The target was a helix-turn-helix transcriptional regulator from the FCB group of bacteria: MLKFQLHILMAERGPDRPYRISEIAGMTGLQANTVSAIFNNRAKRIDLATIETLCQALDCTPGELFQFKPEPDATD

The starting design was a 74-residue minibinder: FNLAKIAEKFAKTDSIETKKALIEEHIKEDDELLNFLQKNEDKLSKEEKDEIEDQLYKGGLAYQEMEDALEALQ

In silico complex, binder last:
Amino acid sequence: MLKFQLHILMAERGPDRPYRISEIAGMTGLQANTVSAIFNNRAKRIDLATIETLCQALDCTPGELFQFKPEPDATD
Amino acid sequence: FNLAKIAEKFAKTDSIETKKALIEEHIKEDDELLNFLQKNEDKLSKEEKDEIEDQLYKGGLAYQEMEDALEALQ
């Protein structure tokens, strides 16, 4: 299963503490509900532009933003 | 509202029907809490905003765990 790692990136990239959902929304221009859905993995779709924006805000790659859930055929 | 309380109830019940209802309640309360924060940002103290943000963060992590647990039961 494909999962967003937004919660991990927010914890790793936060200067003093994990970034908050509202801070990501402000940095990206995304609605807070959109960020929340990505954060808790409710989102089933994401625009390529949204991926780019999140990666720019978090200083990460798309490979860091996504992970396949561990399954027999999953790759690290 | 208290997203952590929903997660506690989820862990205490063995009923799949109740677990599904709690997940739907979590989605609703998360959205309401986000809307409340947005609408009241100027009126809330720093402490109140920090508490809401902490609930949203921890609630989102708990949501992922609840969804995964429910999926494993089905």

The site spanned helices and loops of the target, and two binder helices lay across it. Helix 2 met the target's A32, N33, S36 and R42. Helix 3 ran from the target's R20 and S22, over a largely nonpolar patch of H7, M10, P18 and F39, to N40, N41 and K3. All structures and binding effects here came from computation rather than experiment. Each round made replacements in the best binder so far, which we will call the working design.

Round 1 combined I27A and E53S. The binder's I27 had rested against the target's R42, while E53 lay along R20 and hydrogen-bonded to S22. Predicted affinity fell sharply, and the variant could not be placed reliably on the target. Both shorter side chains may have given up packing, but their effects could not be separated.

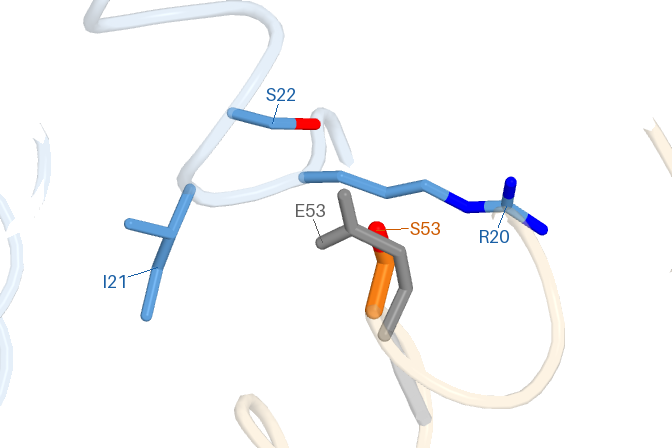
E53S is overlaid on the earlier design's pose, with the old side chain gray, the new one orange, and the target's R20, I21 and S22 blue. Dashes in these pictures mark polar contacts in a single prediction; the description keeps to bonds found in a majority of the models.

Round 2 tried I27A with Q64L and E71D. Besides I27's contact with the target's R42, this involved Q64, which sat against N40 and hydrogen-bonded to N41 and the F39 backbone, and E71, which grazed M1. Predicted affinity was about unchanged. A27 still reached R42, L64 lay against the target's H7, N40 and N41, and D71 brushed M1 and K3. Since I27A was tolerated here, E53S became the likelier cause of the earlier drop.

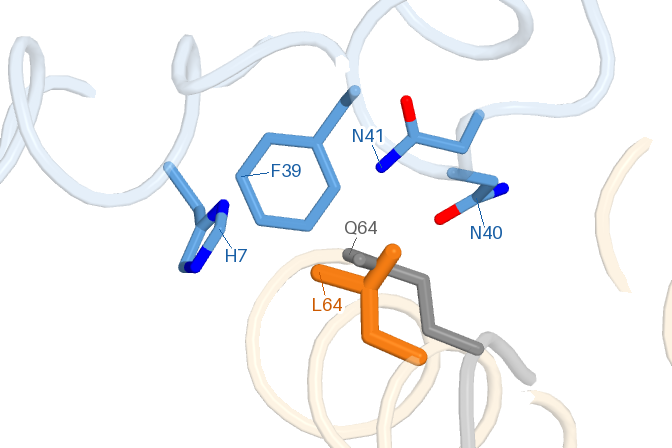
Q64L is shown with the target's H7, F39, N40 and N41.

Round 3 made D30E, N35F and D50A. D30 had hydrogen-bonded to the target's S36, N35 had skimmed N33, and D50 had formed a salt bridge with R20. The variant came out far behind in the prediction, with no dependable bound arrangement. Disturbing two polar contacts while adding a bulky ring may have been too much at once.

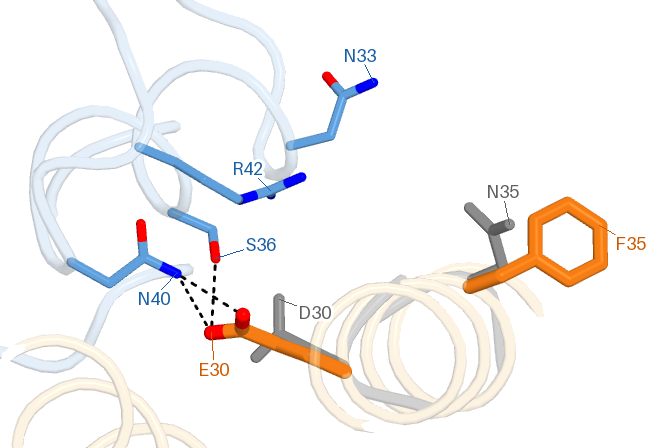
D30E and N35F are shown with the target's N33, S36, N40 and R42.

Round 4 brought Y57F and L61M to the nonpolar patch, where Y57 had covered the target's M10, P18 and F39, and L61 had covered H7 and F39. The pair was predicted to bind worse. F57 kept only F39, and M61 only H7. Elsewhere, the binder's D30 gained a salt bridge to R42, and D31 lost its hydrogen bond to N33. Thinner coverage of the patch was a plausible cause.

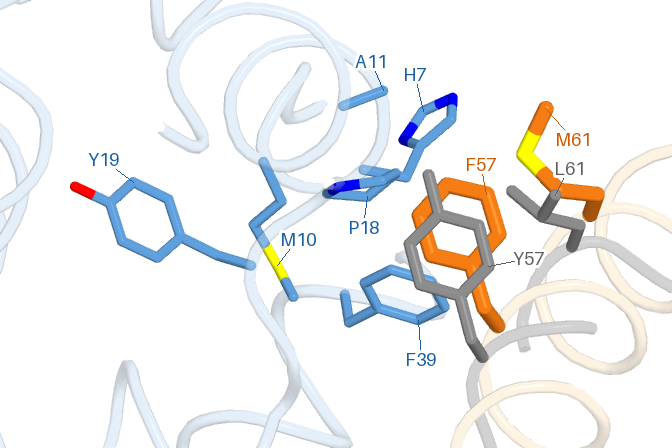
Y57F and L61M appear beside the target's H7, M10, P18 and F39.

Round 5 tested D42G, in a binder loop with no lasting target contact. Predicted affinity held roughly level, and the replacement was not kept. The glycine also stayed clear of the target, which probably explained the indifference.

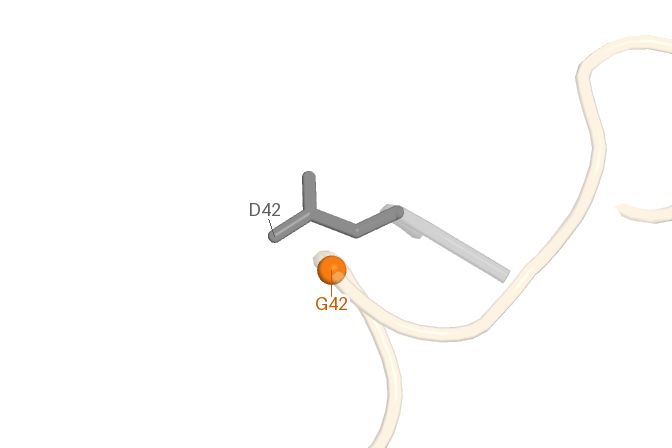
D42G is shown with no target residue close enough to draw.

Round 6 used Q64N to shorten the amide that had bonded to the target's N41 and F39 backbone. Predicted affinity was lower. N64 still touched N40 and bonded to N41, but the backbone bond was gone, as were the binder's contacts from D31 to N33 and from L61 to F39. With one methylene fewer, asparagine seemed too short to span this spot.

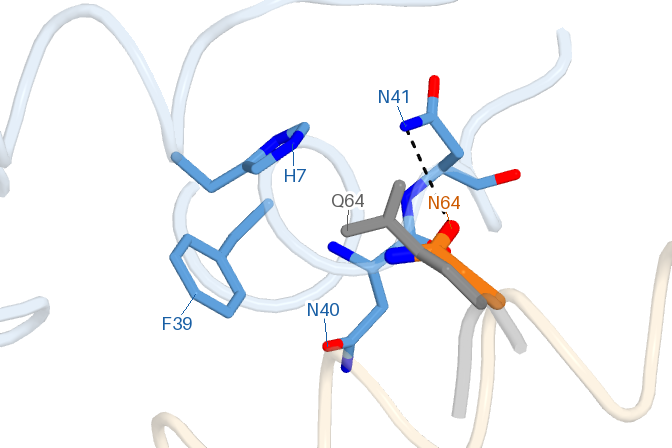
Q64N is shown among the target's H7, F39, N40 and N41.

Round 7 joined D30Q, E53Q and L61V. On the target, D30 had engaged S36, E53 both R20 and S22, and L61 both H7 and F39. This design came out behind in the prediction. Q30 bonded to N40 instead, Q53 stayed against R20 but let go of S22, and V61 hardly reached its partners. Removing negative charge near the target's arginines and shortening the leucine could each have contributed.

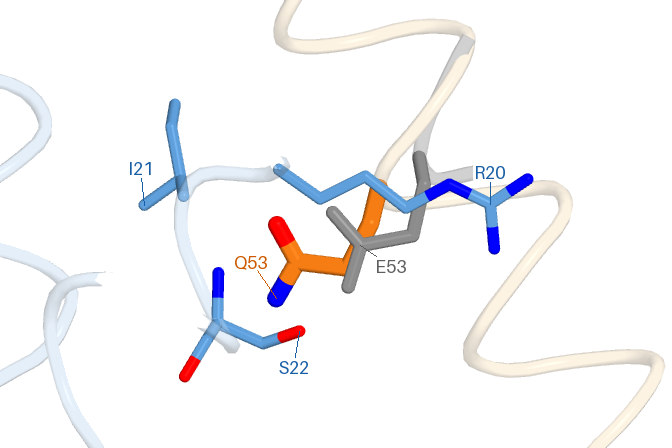
E53Q appears with the target's R20, I21 and S22.

Round 8 paired L56Q with Q64L. L56 had only brushed the target's I21 and F39, while Q64 held its hydrogen bonds to N41 and the F39 backbone. Predicted affinity rose, and this became the working design. Q56 settled against I21, L64 lay on H7, N40 and N41, and the binder's E71 gained a salt bridge to K3. The contacts from D31 to N33 and from L61 to F39 disappeared, so apparently neither was essential. New packing may have outweighed the lost bonds, though neither replacement could take sole credit.

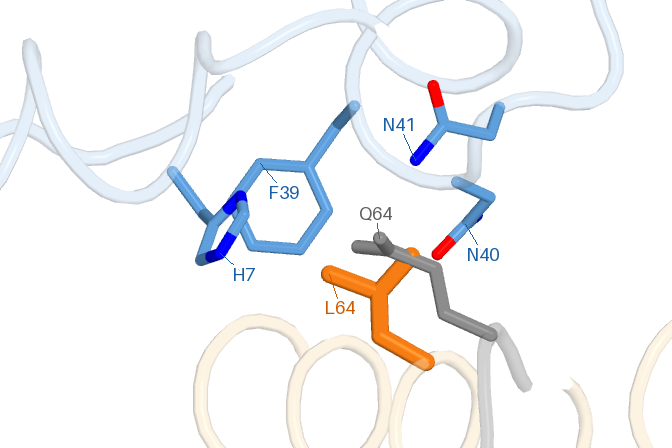
Q64L appears against the target's H7, F39, N40 and N41.

Round 9 introduced L34Q, D50S and Y57W. L34 had rested on the target's A32 and N33, D50 now only grazed R17 and R20, and Y57 covered M10, P18 and F39. The variant was predicted to bind far worse. Q34 kept the same neighbors, S50 lost touch, and W57 added the target's H7 and A11. Broader contact did not explain such a drop; perhaps the larger ring fitted awkwardly, or a polar amide suited A32 poorly.

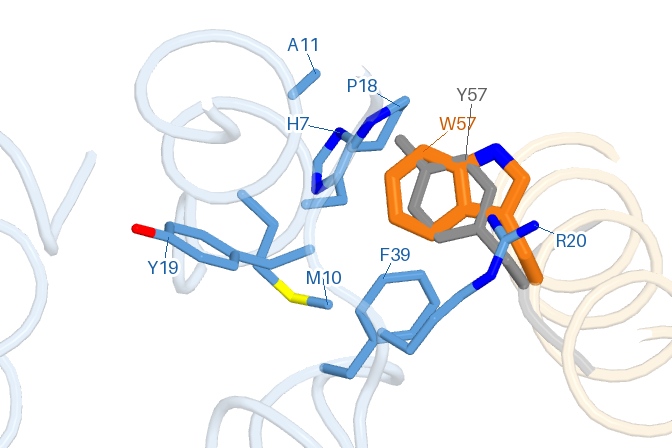
Y57W is shown with target residues including H7, M10, A11, P18 and F39.

Round 10 made F1S at the binder's N-terminus, which had no persistent contact with the target. It came out ahead in the prediction and was carried forward. The serine made no such contact either, so the interface offered no explanation.

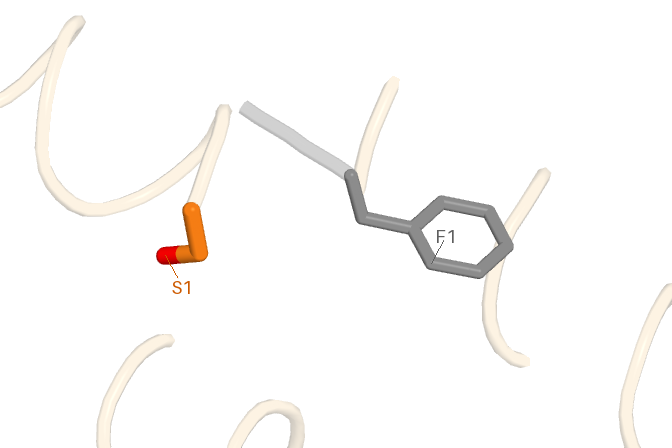
F1S is shown with the old binder overlaid on the new pose and no target residue near enough to draw.

Round 11 combined E53Q, Y63R and E71K. E53 had engaged the target's R20 and S22, Y63 had leaned on N40 and R42, and E71 had paired with K3. Predicted affinity fell steeply, and no trustworthy complex emerged. Every replacement made the binder more positive beside a positive target residue, so repulsion was a reasonable suspect.

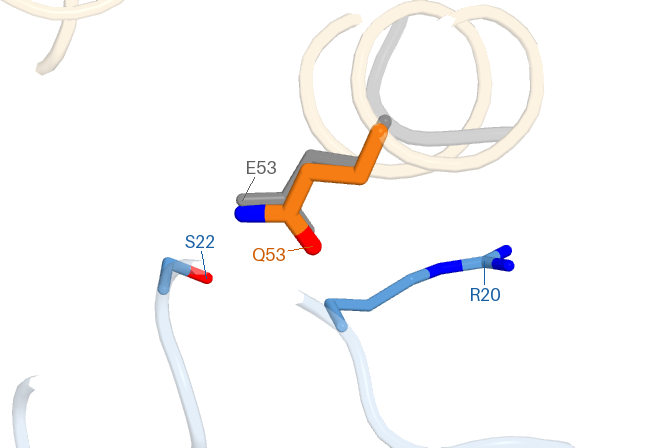
E53Q is overlaid on the earlier design's pose beside the target's R20 and S22.

Round 12 tried Q38V and E53N. Q38 had just reached the target's A32, and E53 held R20 and S22. Predicted affinity was much lower. V38 made no steady contact, yet N53 kept both partners. The salt bridge to R20, by now made by the binder's D54, shifted to D50, and Q56 left I21. Losing the charge at position 53 may have mattered, although Q38V could not be excluded.

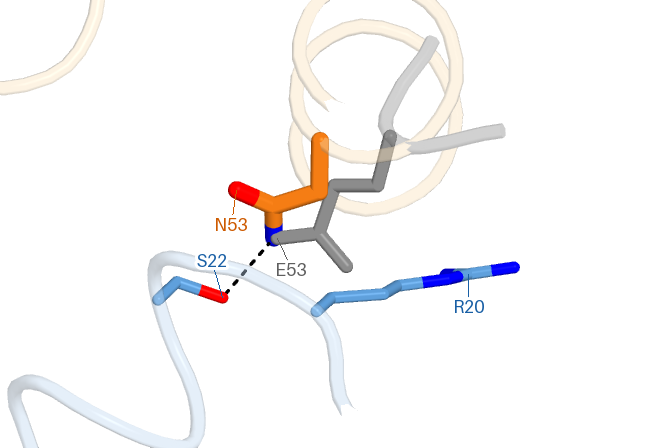
E53N is shown with the target's R20 and S22.

Round 13 made Q56L, Y63A and L64N. Q56 had rested on the target's I21, Y63 on N40 and R42, and L64 on H7, N40 and N41. The trio was predicted to bind worse. L56 only skimmed I21 and F39, A63 lost R42, and N64 hydrogen-bonded to N41 and the F39 backbone. Those bonds apparently did not repay the packing surrendered across the three positions.

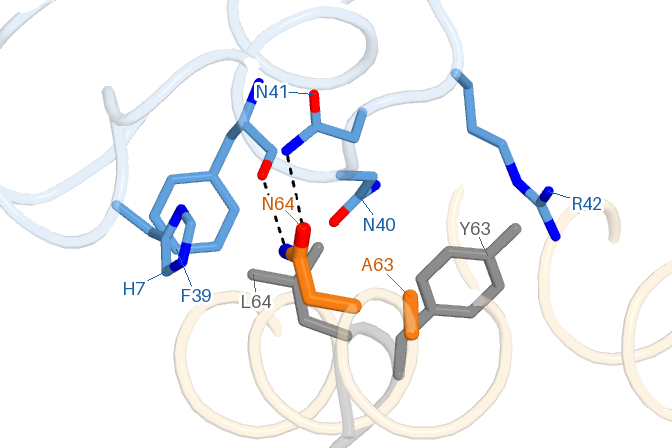
L64N and Y63A appear with the target's H7, F39, N40, N41 and R42.

Round 14 tested G60Y, where the glycine had lightly touched the target's F39 and N40. It came out far behind in the prediction, with no convincing placement on the target. The glycine probably let helix 3 approach closely, leaving no room for a ring.

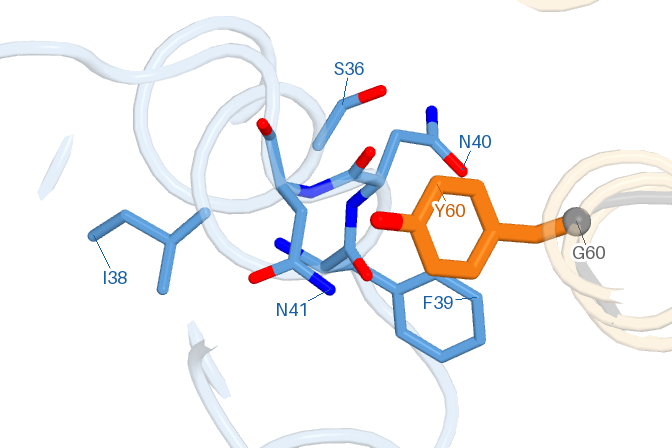
G60Y is overlaid on the earlier design's pose near the target's S36, I38, F39, N40 and N41.

Round 15 brought together D42G, E53D and E71D. D42 had been away from the interface, E53 engaged the target's R20 and S22, and E71 paired with K3. Predicted affinity was higher, and all three entered the working design. D53 kept both partners, while G42 and D71 had no steady contact. The binder's Y57 traded M10 for R20, and L61 regained F39. A shorter acid at position 53 may have seated the helix better, but that replacement was never tested alone.

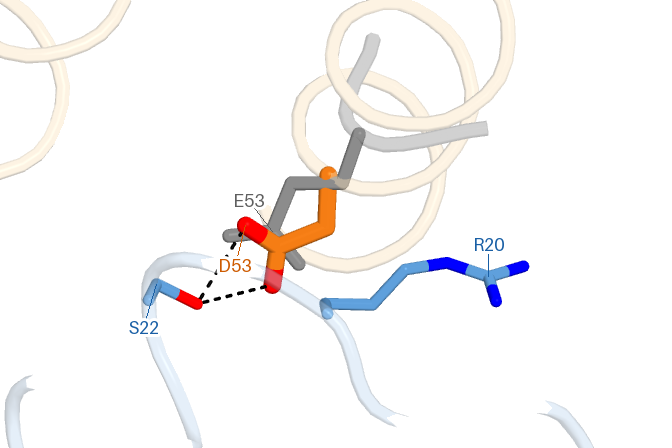
E53D is shown beside the target's R20 and S22.

Round 16 made Q55M, at a helix 3 position with no sustained target contact. Predicted affinity fell a long way. The methionine found no partner either, and the contacts left the loss unexplained.

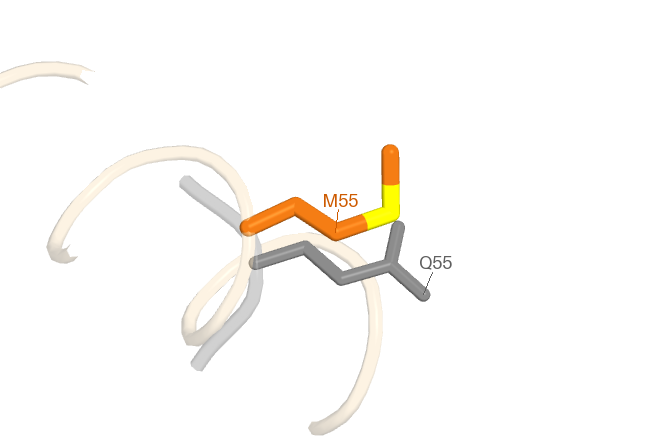
Q55M is shown with no target residue within drawing range.

Round 17 reversed a charge with E47K, also on helix 3 and off the interface. Predicted affinity stayed about the same, and the working design was retained. The lysine did not engage the target, so its charge probably mattered little there.

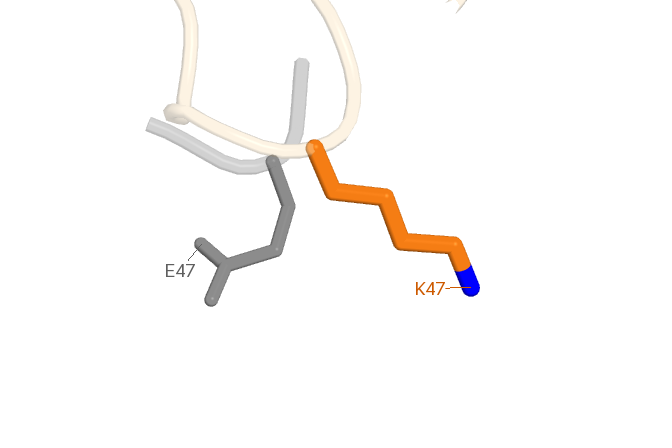
E47K appears with no target residue close enough to include.

The best design overall came from round 15. It carried F1S, D42G, E53D, L56Q, Q64L and E71D, had a confidently modelled interface, and was predicted to bind far better than the start.

Its sequence was: SNLAKIAEKFAKTDSIETKKALIEEHIKEDDELLNFLQKNEGKLSKEEKDEIDDQQYKGGLAYLEMEDALDALQ

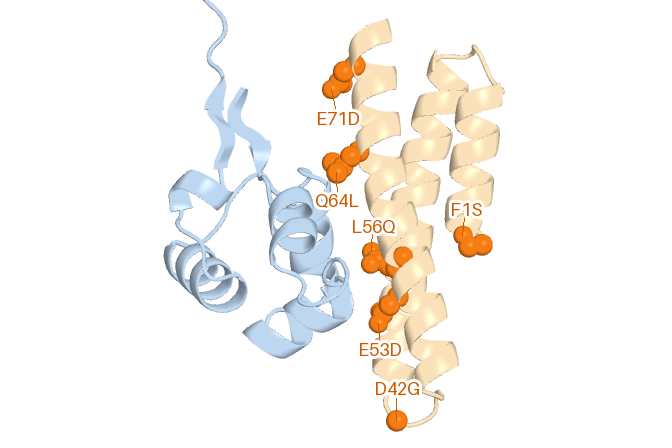
The whole final complex shows the target in pale blue and the binder in pale orange, with side chains that differ from the start as orange spheres.

So what did this target want from a binder? Around its R20 and S22, the predictions favored acids: an aspartate at binder position 53, supported by D54's salt bridge to R20 and K49's hydrogen bond to S22, with Q56 against I21. Across the target's H7, P18, F39 and N40, they favored close packing by Y57, L61 and L64, with glycine at 60 and Y63 reaching R42. On helix 2, the best design kept D30 bonded to the target's S36, L34 against I21 and A32, and I27 against R42.

The predictions argued against bulk at binder position 60, asparagine at 64 and, for unclear reasons, methionine at 55. More tentatively, since these replacements came in groups, they disfavored a neutral residue at 53, the substitutes tried for Y57, L61 and Y63, and added positive charge facing the target's arginines and K3.